# Side-chain replacements in a minibinder against a HAD hydrolase-like protein

The surface covered by the binder is part helix and part loop. On the target, a HAD hydrolase-like protein from Bacillota, it comprises a helical stretch rich in charged residues, a neighbouring hydrophobic patch and a largely polar loop. An 87-residue minibinder lies against it with two helices. All structures and binding outcomes described here are computational predictions, not measurements.

Target sequence: MRKKYDILLFDLDGTLTDPEEGISNAVKYSLSYFGIEENDMKKLRGFIGPPLIDGYMDICGFSYENALIARDKYRDYYSEKGVLENNIYPGIKDLLEEMKLIGKRMFVATSKPVVYADIILKHFGLFNYFEGVCGAEMSEKQHRKSNVIKKAISIAGESDLKKYLMIGDRKHDLIGANEVGIDSLGVLFGYGTKEELVEYCPKYIAETVSDLERILKEV

Starting binder sequence: QEEAIEAELREAEEELSFLERKLEKLFAELIELRRAARASGSADSKRIEAQIAQLKAQISKVEAEIEAKQPEIDALEEELERLRAQQ

This is the structural model for those sequences.
Amino acid sequence: MRKKYDILLFDLDGTLTDPEEGISNAVKYSLSYFGIEENDMKKLRGFIGPPLIDGYMDICGFSYENALIARDKYRDYYSEKGVLENNIYPGIKDLLEEMKLIGKRMFVATSKPVVYADIILKHFGLFNYFEGVCGAEMSEKQHRKSNVIKKAISIAGESDLKKYLMIGDRKHDLIGANEVGIDSLGVLFGYGTKEELVEYCPKYIAETVSDLERILKEV
Amino acid sequence: QEEAIEAELREAEEELSFLERKLEKLFAELIELRRAARASGSADSKRIEAQIAQLKAQISKVEAEIEAKQPEIDALEEELERLRAQQ
Repeated sequence: MRKKYDILLFDLDGTLTDPEEGISNAVKYSLSYFGIEENDMKKLRGFIGPPLIDGYMDICGFSYENALIARDKYRDYYSEKGVLENNIYPGIKDLLEEMKLIGKRMFVATSKPVVYADIILKHFGLFNYFEGVCGAEMSEKQHRKSNVIKKAISIAGESDLKKYLMIGDRKHDLIGANEVGIDSLGVLFGYGTKEELVEYCPKYIAETVSDLERILKEV
Repeated sequence: QEEAIEAELREAEEELSFLERKLEKLFAELIELRRAARASGSADSKRIEAQIAQLKAQISKVEAEIEAKQPEIDALEEELERLRAQQ
């Protein structure tokens, strides 16, 4: 039987790499500028996934203007230190090597600004597995996941949308896939809950990196 | 008239795309400069900090241009929708 998906689109944060240390430290740094000492890890983890501005406004109650200032301070820390305060999930490199060996074409489709995504992927030796790294602009004006998915599809050049699978850990990955009209796979080892992901009807769910590899070998 | 607005929209979108690429390059330069500074130690710290400040000023200027461009694009899109709805 012919395999269904030729082209895999991977989210970065919470899917390939665990950014908790770097993001948490950068958020703490930015909040300290406002005289806020934030030690609640549940609040800090809430910044993993959504755009920074939304995080500051929704989680911290900041005005838009103060969220912009906070993002600027966040980026002072993140650019210098936080971007590499990061960890690859165990098994990811082996998974990507296996996908390459069986002929899958692979892209990164991330809401993280591409300049940071490139640094992270090169640091972990993952960059060359991907035909393209599609990330957000630094302005975050066009930050919907569907935008980076469309960029990846354009580079891939395959018009049959049924051949694409979006792989991510948050609802925005699944929403973005649905908006474009491609299938999705939700992973449970990142920062989204099973309840969050199931609501948006992913085609598959993987509980672990090992589970993800097993599923991808069969699709 | 519709064609004229479509042409203006494309031009504004191309300008926005250029600004976004410029911003990306400026951030990449800033990151590389900070990493180079850490590698060389404090030997040129005043010069490097001046270069960082200059890059941050350029970044702020481009960010302001992007903020100003988006309402221009939104207005053109709205006008185009209005014209198409009159058909």

Each trial alters the best design so far, called the incumbent, and is compared with it.

## 1. I5V

Binder Ile5, in the first helix, has no lasting contact with the target. Shortening it to valine leaves predicted binding about the same. Val5 also lies outside the interface, which probably explains the indifference, and the starting design remains the incumbent.

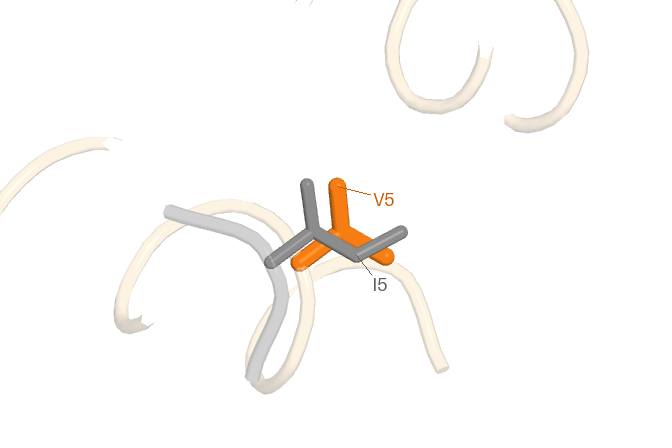
The I5V replacement, with the old side chain in gray and the new in orange; target residues, blue in the close-ups, are too distant to appear here. Only one of the repeated predictions is pictured each time, with dashes for its possible hydrogen bonds; the text follows the consensus of the predictions, so the two can differ.

## 2. E20M and E67A

Binder Glu20 rests against target Glu137 and hydrogen-bonds to Ser139, while Glu67, in the binder's second helix, forms a salt bridge with target Lys141. With both replaced, computed binding goes down sharply, and the pair is discarded. The variant cannot be placed reliably on the target, so its contacts are unknown. Removing two polar links to the same loop is a plausible cause.

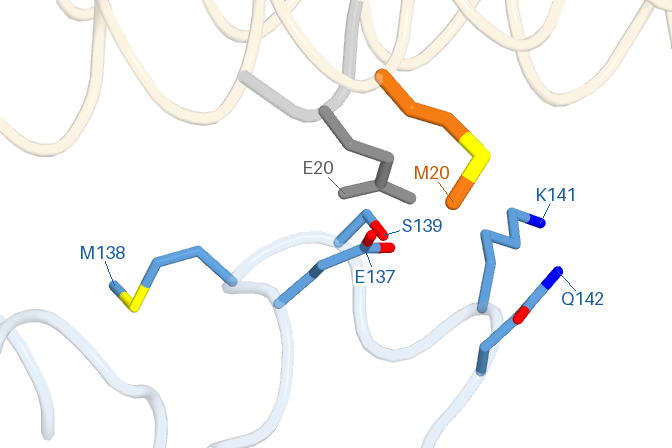
E20M beside target Glu137, Met138, Ser139 and Lys141.

## 3. R34H

Binder Arg34 lies against target Asp76 and pairs with its charge. Predicted affinity rises with histidine, and this variant becomes the incumbent. His34 sits against target Ser79 and Glu80 instead. Elsewhere, binder Glu20 gains a hydrogen bond to the backbone of target Ser139 and binder Glu67 reaches target Leu68, although the binder's Leu23 and Ile31 lose some packing. The shorter side chain may let the helices settle in a way that outweighs the lost salt bridge.

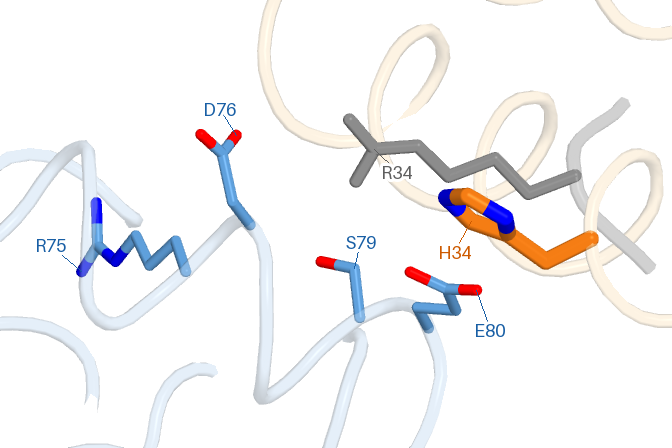
R34H with target Arg75, Asp76, Ser79 and Glu80.

## 4. I48L

Ile48, in the binder's second helix, does not consistently touch the target. Leucine is expected neither to help nor to hurt, and it is not retained. It makes no regular contact either, so the interface presumably does not sense the change in branching.

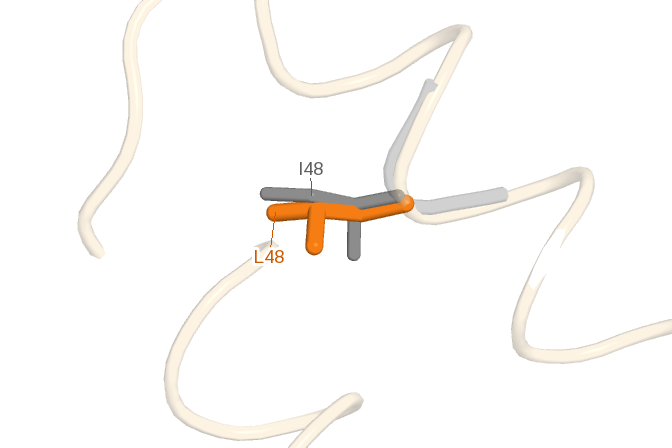
I48L, with no target residue near enough to draw.

## 5. I31A and E67K

Binder Ile31 nestles among target Ser79, Tyr116 and Ile119. Binder Glu67 now hydrogen-bonds to target Tyr64, lies against that ring and Leu68, and pairs with Lys141. The double variant is expected to be a much weaker binder and is dropped. Ala31 only grazes target Ile119, and Lys67 finds no stable partner. Lost hydrophobic burial and a reversed charge near target Lys141 could both contribute.

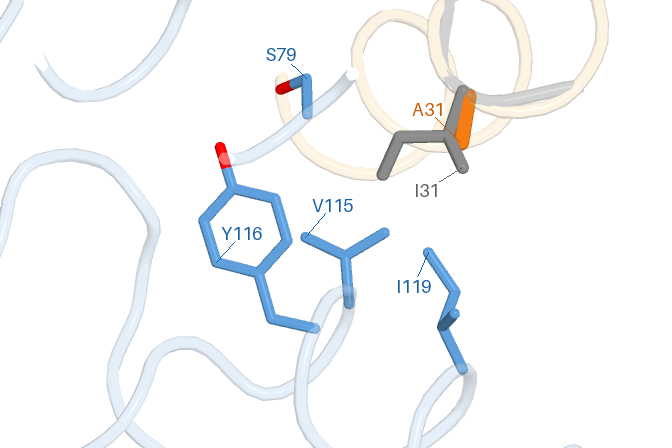
I31A facing target Ser79, Val115, Tyr116 and Ile119.

## 6. E20S and R38E

Binder Glu20 contacts target Glu137 and hydrogen-bonds to both the side chain and backbone of Ser139, whereas binder Arg38 merely brushes target Glu80. Predicted affinity is essentially unchanged, so the incumbent stands. Ser20 hydrogen-bonds to target Glu137 and Ser139, Glu38 has no persistent contact, and other interactions are both gained and lost. A small polar residue appears able to serve the loop, and Arg38 seems to contribute little.

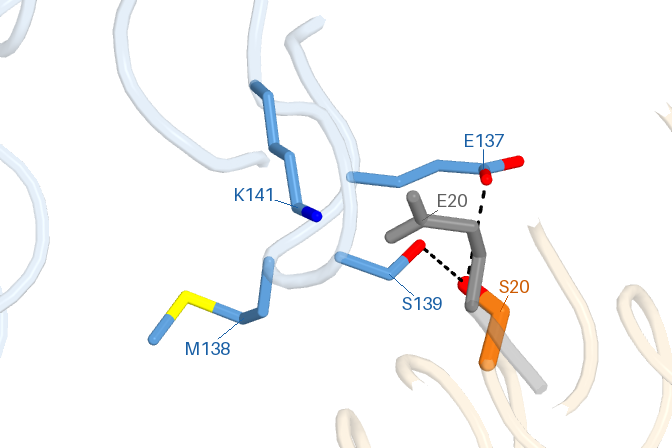
E20S near target Glu137, Met138, Ser139 and Lys141.

## 7. I66W

Binder Ile66 makes only glancing contact with target Ser139 and Lys141. Predicted binding is far weaker with tryptophan, which is rejected. The indole does press against both loop residues, and binder Glu63 gains a salt bridge to target Arg75. However, binder Glu67 loses its hydrogen bond to target Tyr64 and its contact with Leu68, and binder Gln70 leaves target Lys141. The bulky ring probably makes its contacts at its neighbours' expense.

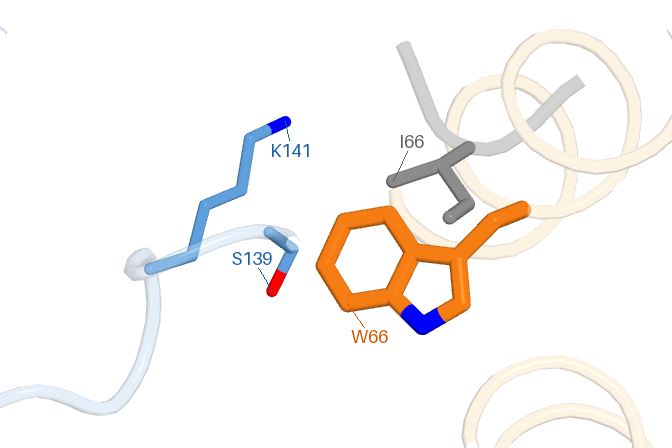
I66W with target Ser139 and Lys141.

## 8. E63K and Q70Y

Binder Glu63 sits near the like charge of target Asp72, and binder Gln70 leans on target Lys141. Computed binding stays about level, and neither replacement is carried forward. Lys63 forms a salt bridge with target Asp72, while Tyr70 keeps the Lys141 contact and hydrogen-bonds to target Ser139. Losses elsewhere may cancel these gains: the binder's Phe27, His34 and Lys56 disengage from target Arg75, Ser79 and Asp76, respectively.

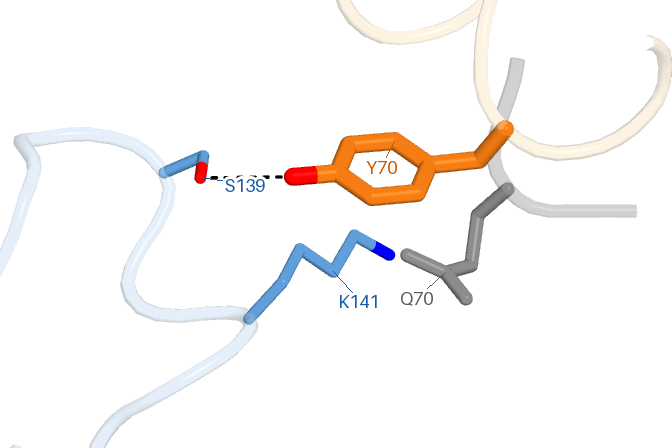
Q70Y next to target Ser139 and Lys141.

## 9. E20V and I31L

Binder Glu20 holds the target loop at Glu137 and Ser139, and binder Ile31 meets target Ser79, Tyr116 and Ile119. The replacements make no appreciable difference to predicted binding and are not kept. Val20 still touches target Glu137 but gives up the hydrogen bonds, and Leu31 adds target Val115 to the old contacts. That extra packing, along with a new hydrogen bond from binder Glu24 to the backbone of target Met138, may compensate.

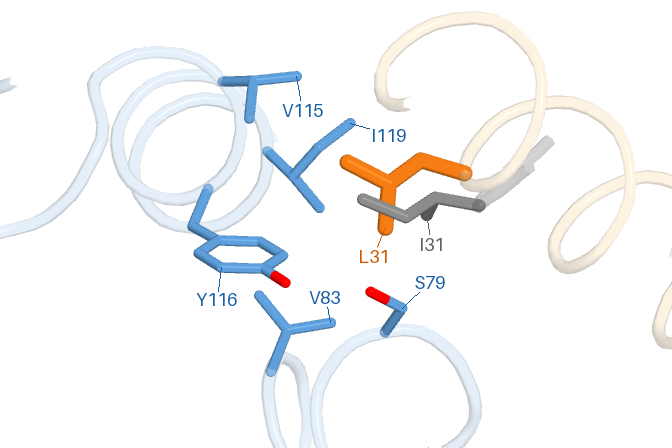
I31L among target Ser79, Val83, Val115, Tyr116 and Ile119.

## 10. E24K and A28F

Binder Glu24 skims target Val114, Val115 and the loop from Ala136 to Met138, and binder Ala28 just reaches target Val115. Predicted affinity falls, leaving the incumbent in place. Phe28 lies against target Val115 and Ile119, but Lys24 retains only faint contact with the two valines, and binder Glu67 loses target Leu68. Either the reversed charge or the large ring could be responsible; the contacts do not settle which.

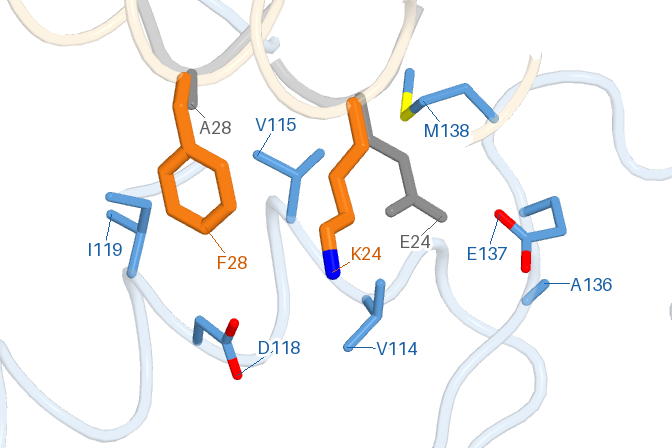
E24K and A28F with target Val114, Val115, Ile119 and the loop from Ala136 to Met138.

## 11. L23M and E24R

Binder Leu23 rests on target Met138, beside the loosely engaged binder Glu24. Computed binding hardly moves, and the incumbent is retained. Met23 keeps the same partner, and Arg24 forms a salt bridge with target Glu137. The binder's Glu63 and Glu67 also pair with target Arg71, while its Glu20 loses the backbone hydrogen bond to target Ser139. Surface salt bridges compete with water, which may explain why adding them yields so little.

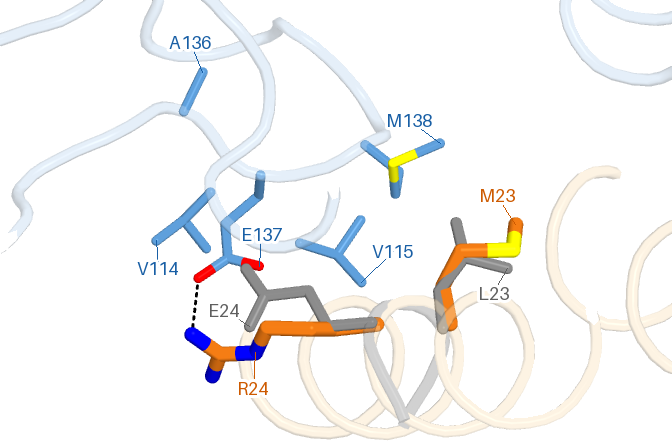
L23M and E24R alongside target Val114, Val115, Ala136, Glu137 and Met138.

## 12. E20D and E63D

Two binder glutamates are each shortened by a methylene: Glu20, which contacts target Glu137 and Ser139, and Glu63, which lies near target Asp72. Predicted binding is stronger, and both replacements enter the incumbent. Asp20 keeps the Glu137 contact and the hydrogen bond to the Ser139 side chain. Asp63 remains near Asp72 but now forms a salt bridge with target Arg75. That pairing may help, as may the smaller entropic cost of ordering short side chains, but neither replacement is tested alone.

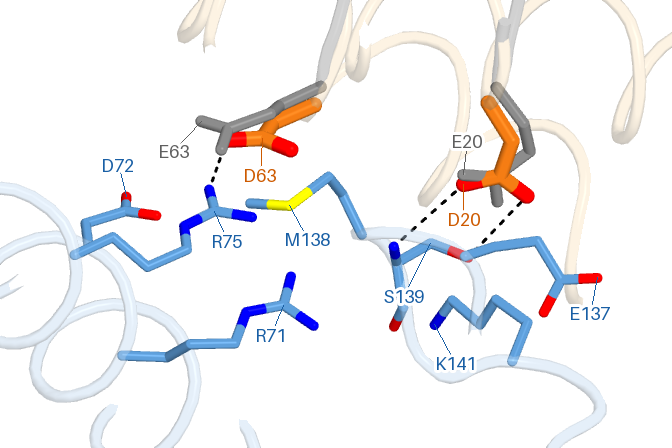
E20D and E63D with target Arg71, Asp72, Arg75, Glu137 and Ser139.

## 13. D20N and D63H

Binder Asp20 engages target Glu137 and Ser139, and binder Asp63 pairs with target Arg75. Replacing both acids is expected to hurt, so the aspartates stay. Asn20 gains hydrogen bonds to target Glu137 and the Ser139 backbone, whereas His63 has only marginal contact with target Arg71, Asp72 and Arg75. The lost salt bridge is a plausible cause, although the paired changes cannot be separated.

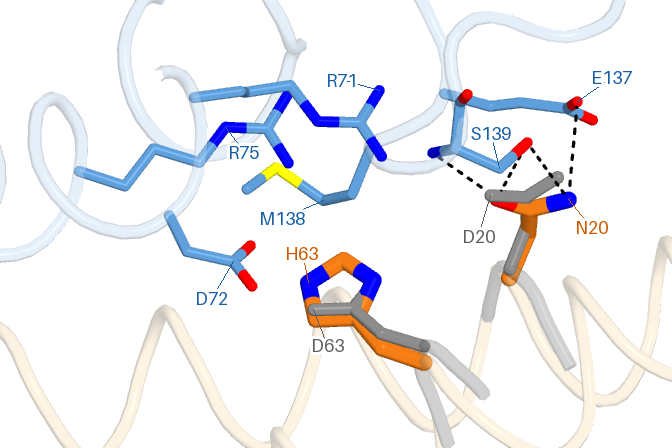
D20N and D63H near target Arg71, Asp72, Arg75, Glu137 and Ser139.

## 14. E67A and Q70Y

Binder Glu67 links target Tyr64, Leu68 and Lys141, and binder Gln70 touches the same lysine. Computed binding goes down, and the variant is set aside. Tyr70 keeps its lysine contact and hydrogen-bonds to the backbone of target Ser139, but Ala67 has no regular partner. Binder Asp63 also loses target Arg75, and binder Ile66 loses target Lys141. Since Tyr70 is tolerated in trial 8, albeit in another context, suspicion falls on the removal of Glu67.

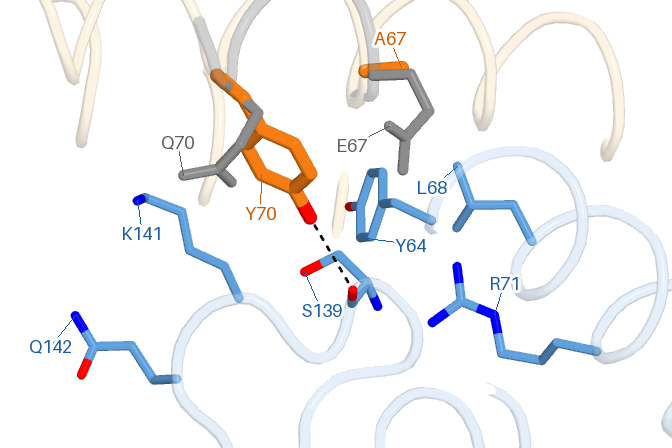
E67A and Q70Y with target Tyr64, Leu68, Ser139 and Lys141.

## 15. A28V and R35F

Binder Ala28 scarcely reaches target Val115, and binder Arg35 only brushes target Leu84 and Ile119. Computed binding goes up, making this variant the incumbent. Val28 now sits against Val115, and Phe35 against Leu84 and Ile119. Binder Glu24 also settles on target Val115, and binder Asp63 adds a salt bridge to target Arg71. Fuller coverage of the hydrophobic patch is the likely reason, though each replacement's share is unknown.

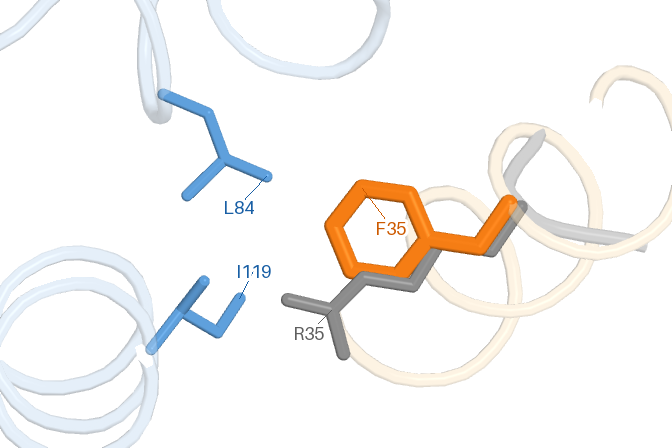
R35F beside target Leu84 and Ile119.

## The final design and what the target favors

The best design overall carries E20D, A28V, R34H, R35F and E63D. Its predicted binding is far stronger than that of the starting design, and its interface is modelled with confidence.

Final binder sequence: QEEAIEAELREAEEELSFLDRKLEKLFVELIELHFAARASGSADSKRIEAQIAQLKAQISKVDAEIEAKQPEIDALEEELERLRAQQ

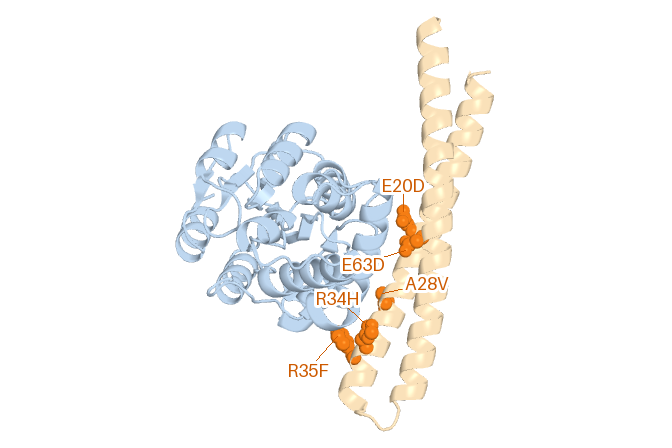
The final complex, with the target in pale blue, the binder in pale orange and side chains that differ from the start as orange spheres.

On the binder's first helix, the predictions favor a hydrophobic face. Leu23 and Phe27 cover target Met138, while the binder's Val28, Ile31 and Phe35 spread over target Leu84, Val115, Tyr116 and Ile119. Methionine appears acceptable at binder position 23, as does leucine at 31. At 34, histidine against target Ser79 and Glu80 is preferred to arginine, the only gain traced to a single replacement. Position 20 is more permissive: aspartate hydrogen-bonds to target Ser139 in the best design, but serine and valine are tolerated in paired replacements.

On the second helix, the predictions favor well-placed acids: aspartate at 63 for target Arg71 and Arg75, and glutamate at 67 for target Tyr64, Leu68 and Lys141. Every variant lacking binder Glu67 has weaker predicted binding, though each carries a second change. The clearest thing to avoid is the bulk of tryptophan at binder position 66. With less certainty, because they come in pairs, the predictions also disfavor alanine at 31, Lys24 with Phe28, and Asn20 with His63. Overall, they favor new contacts that leave the hydrophobic face and the interactions of binder Glu67 intact.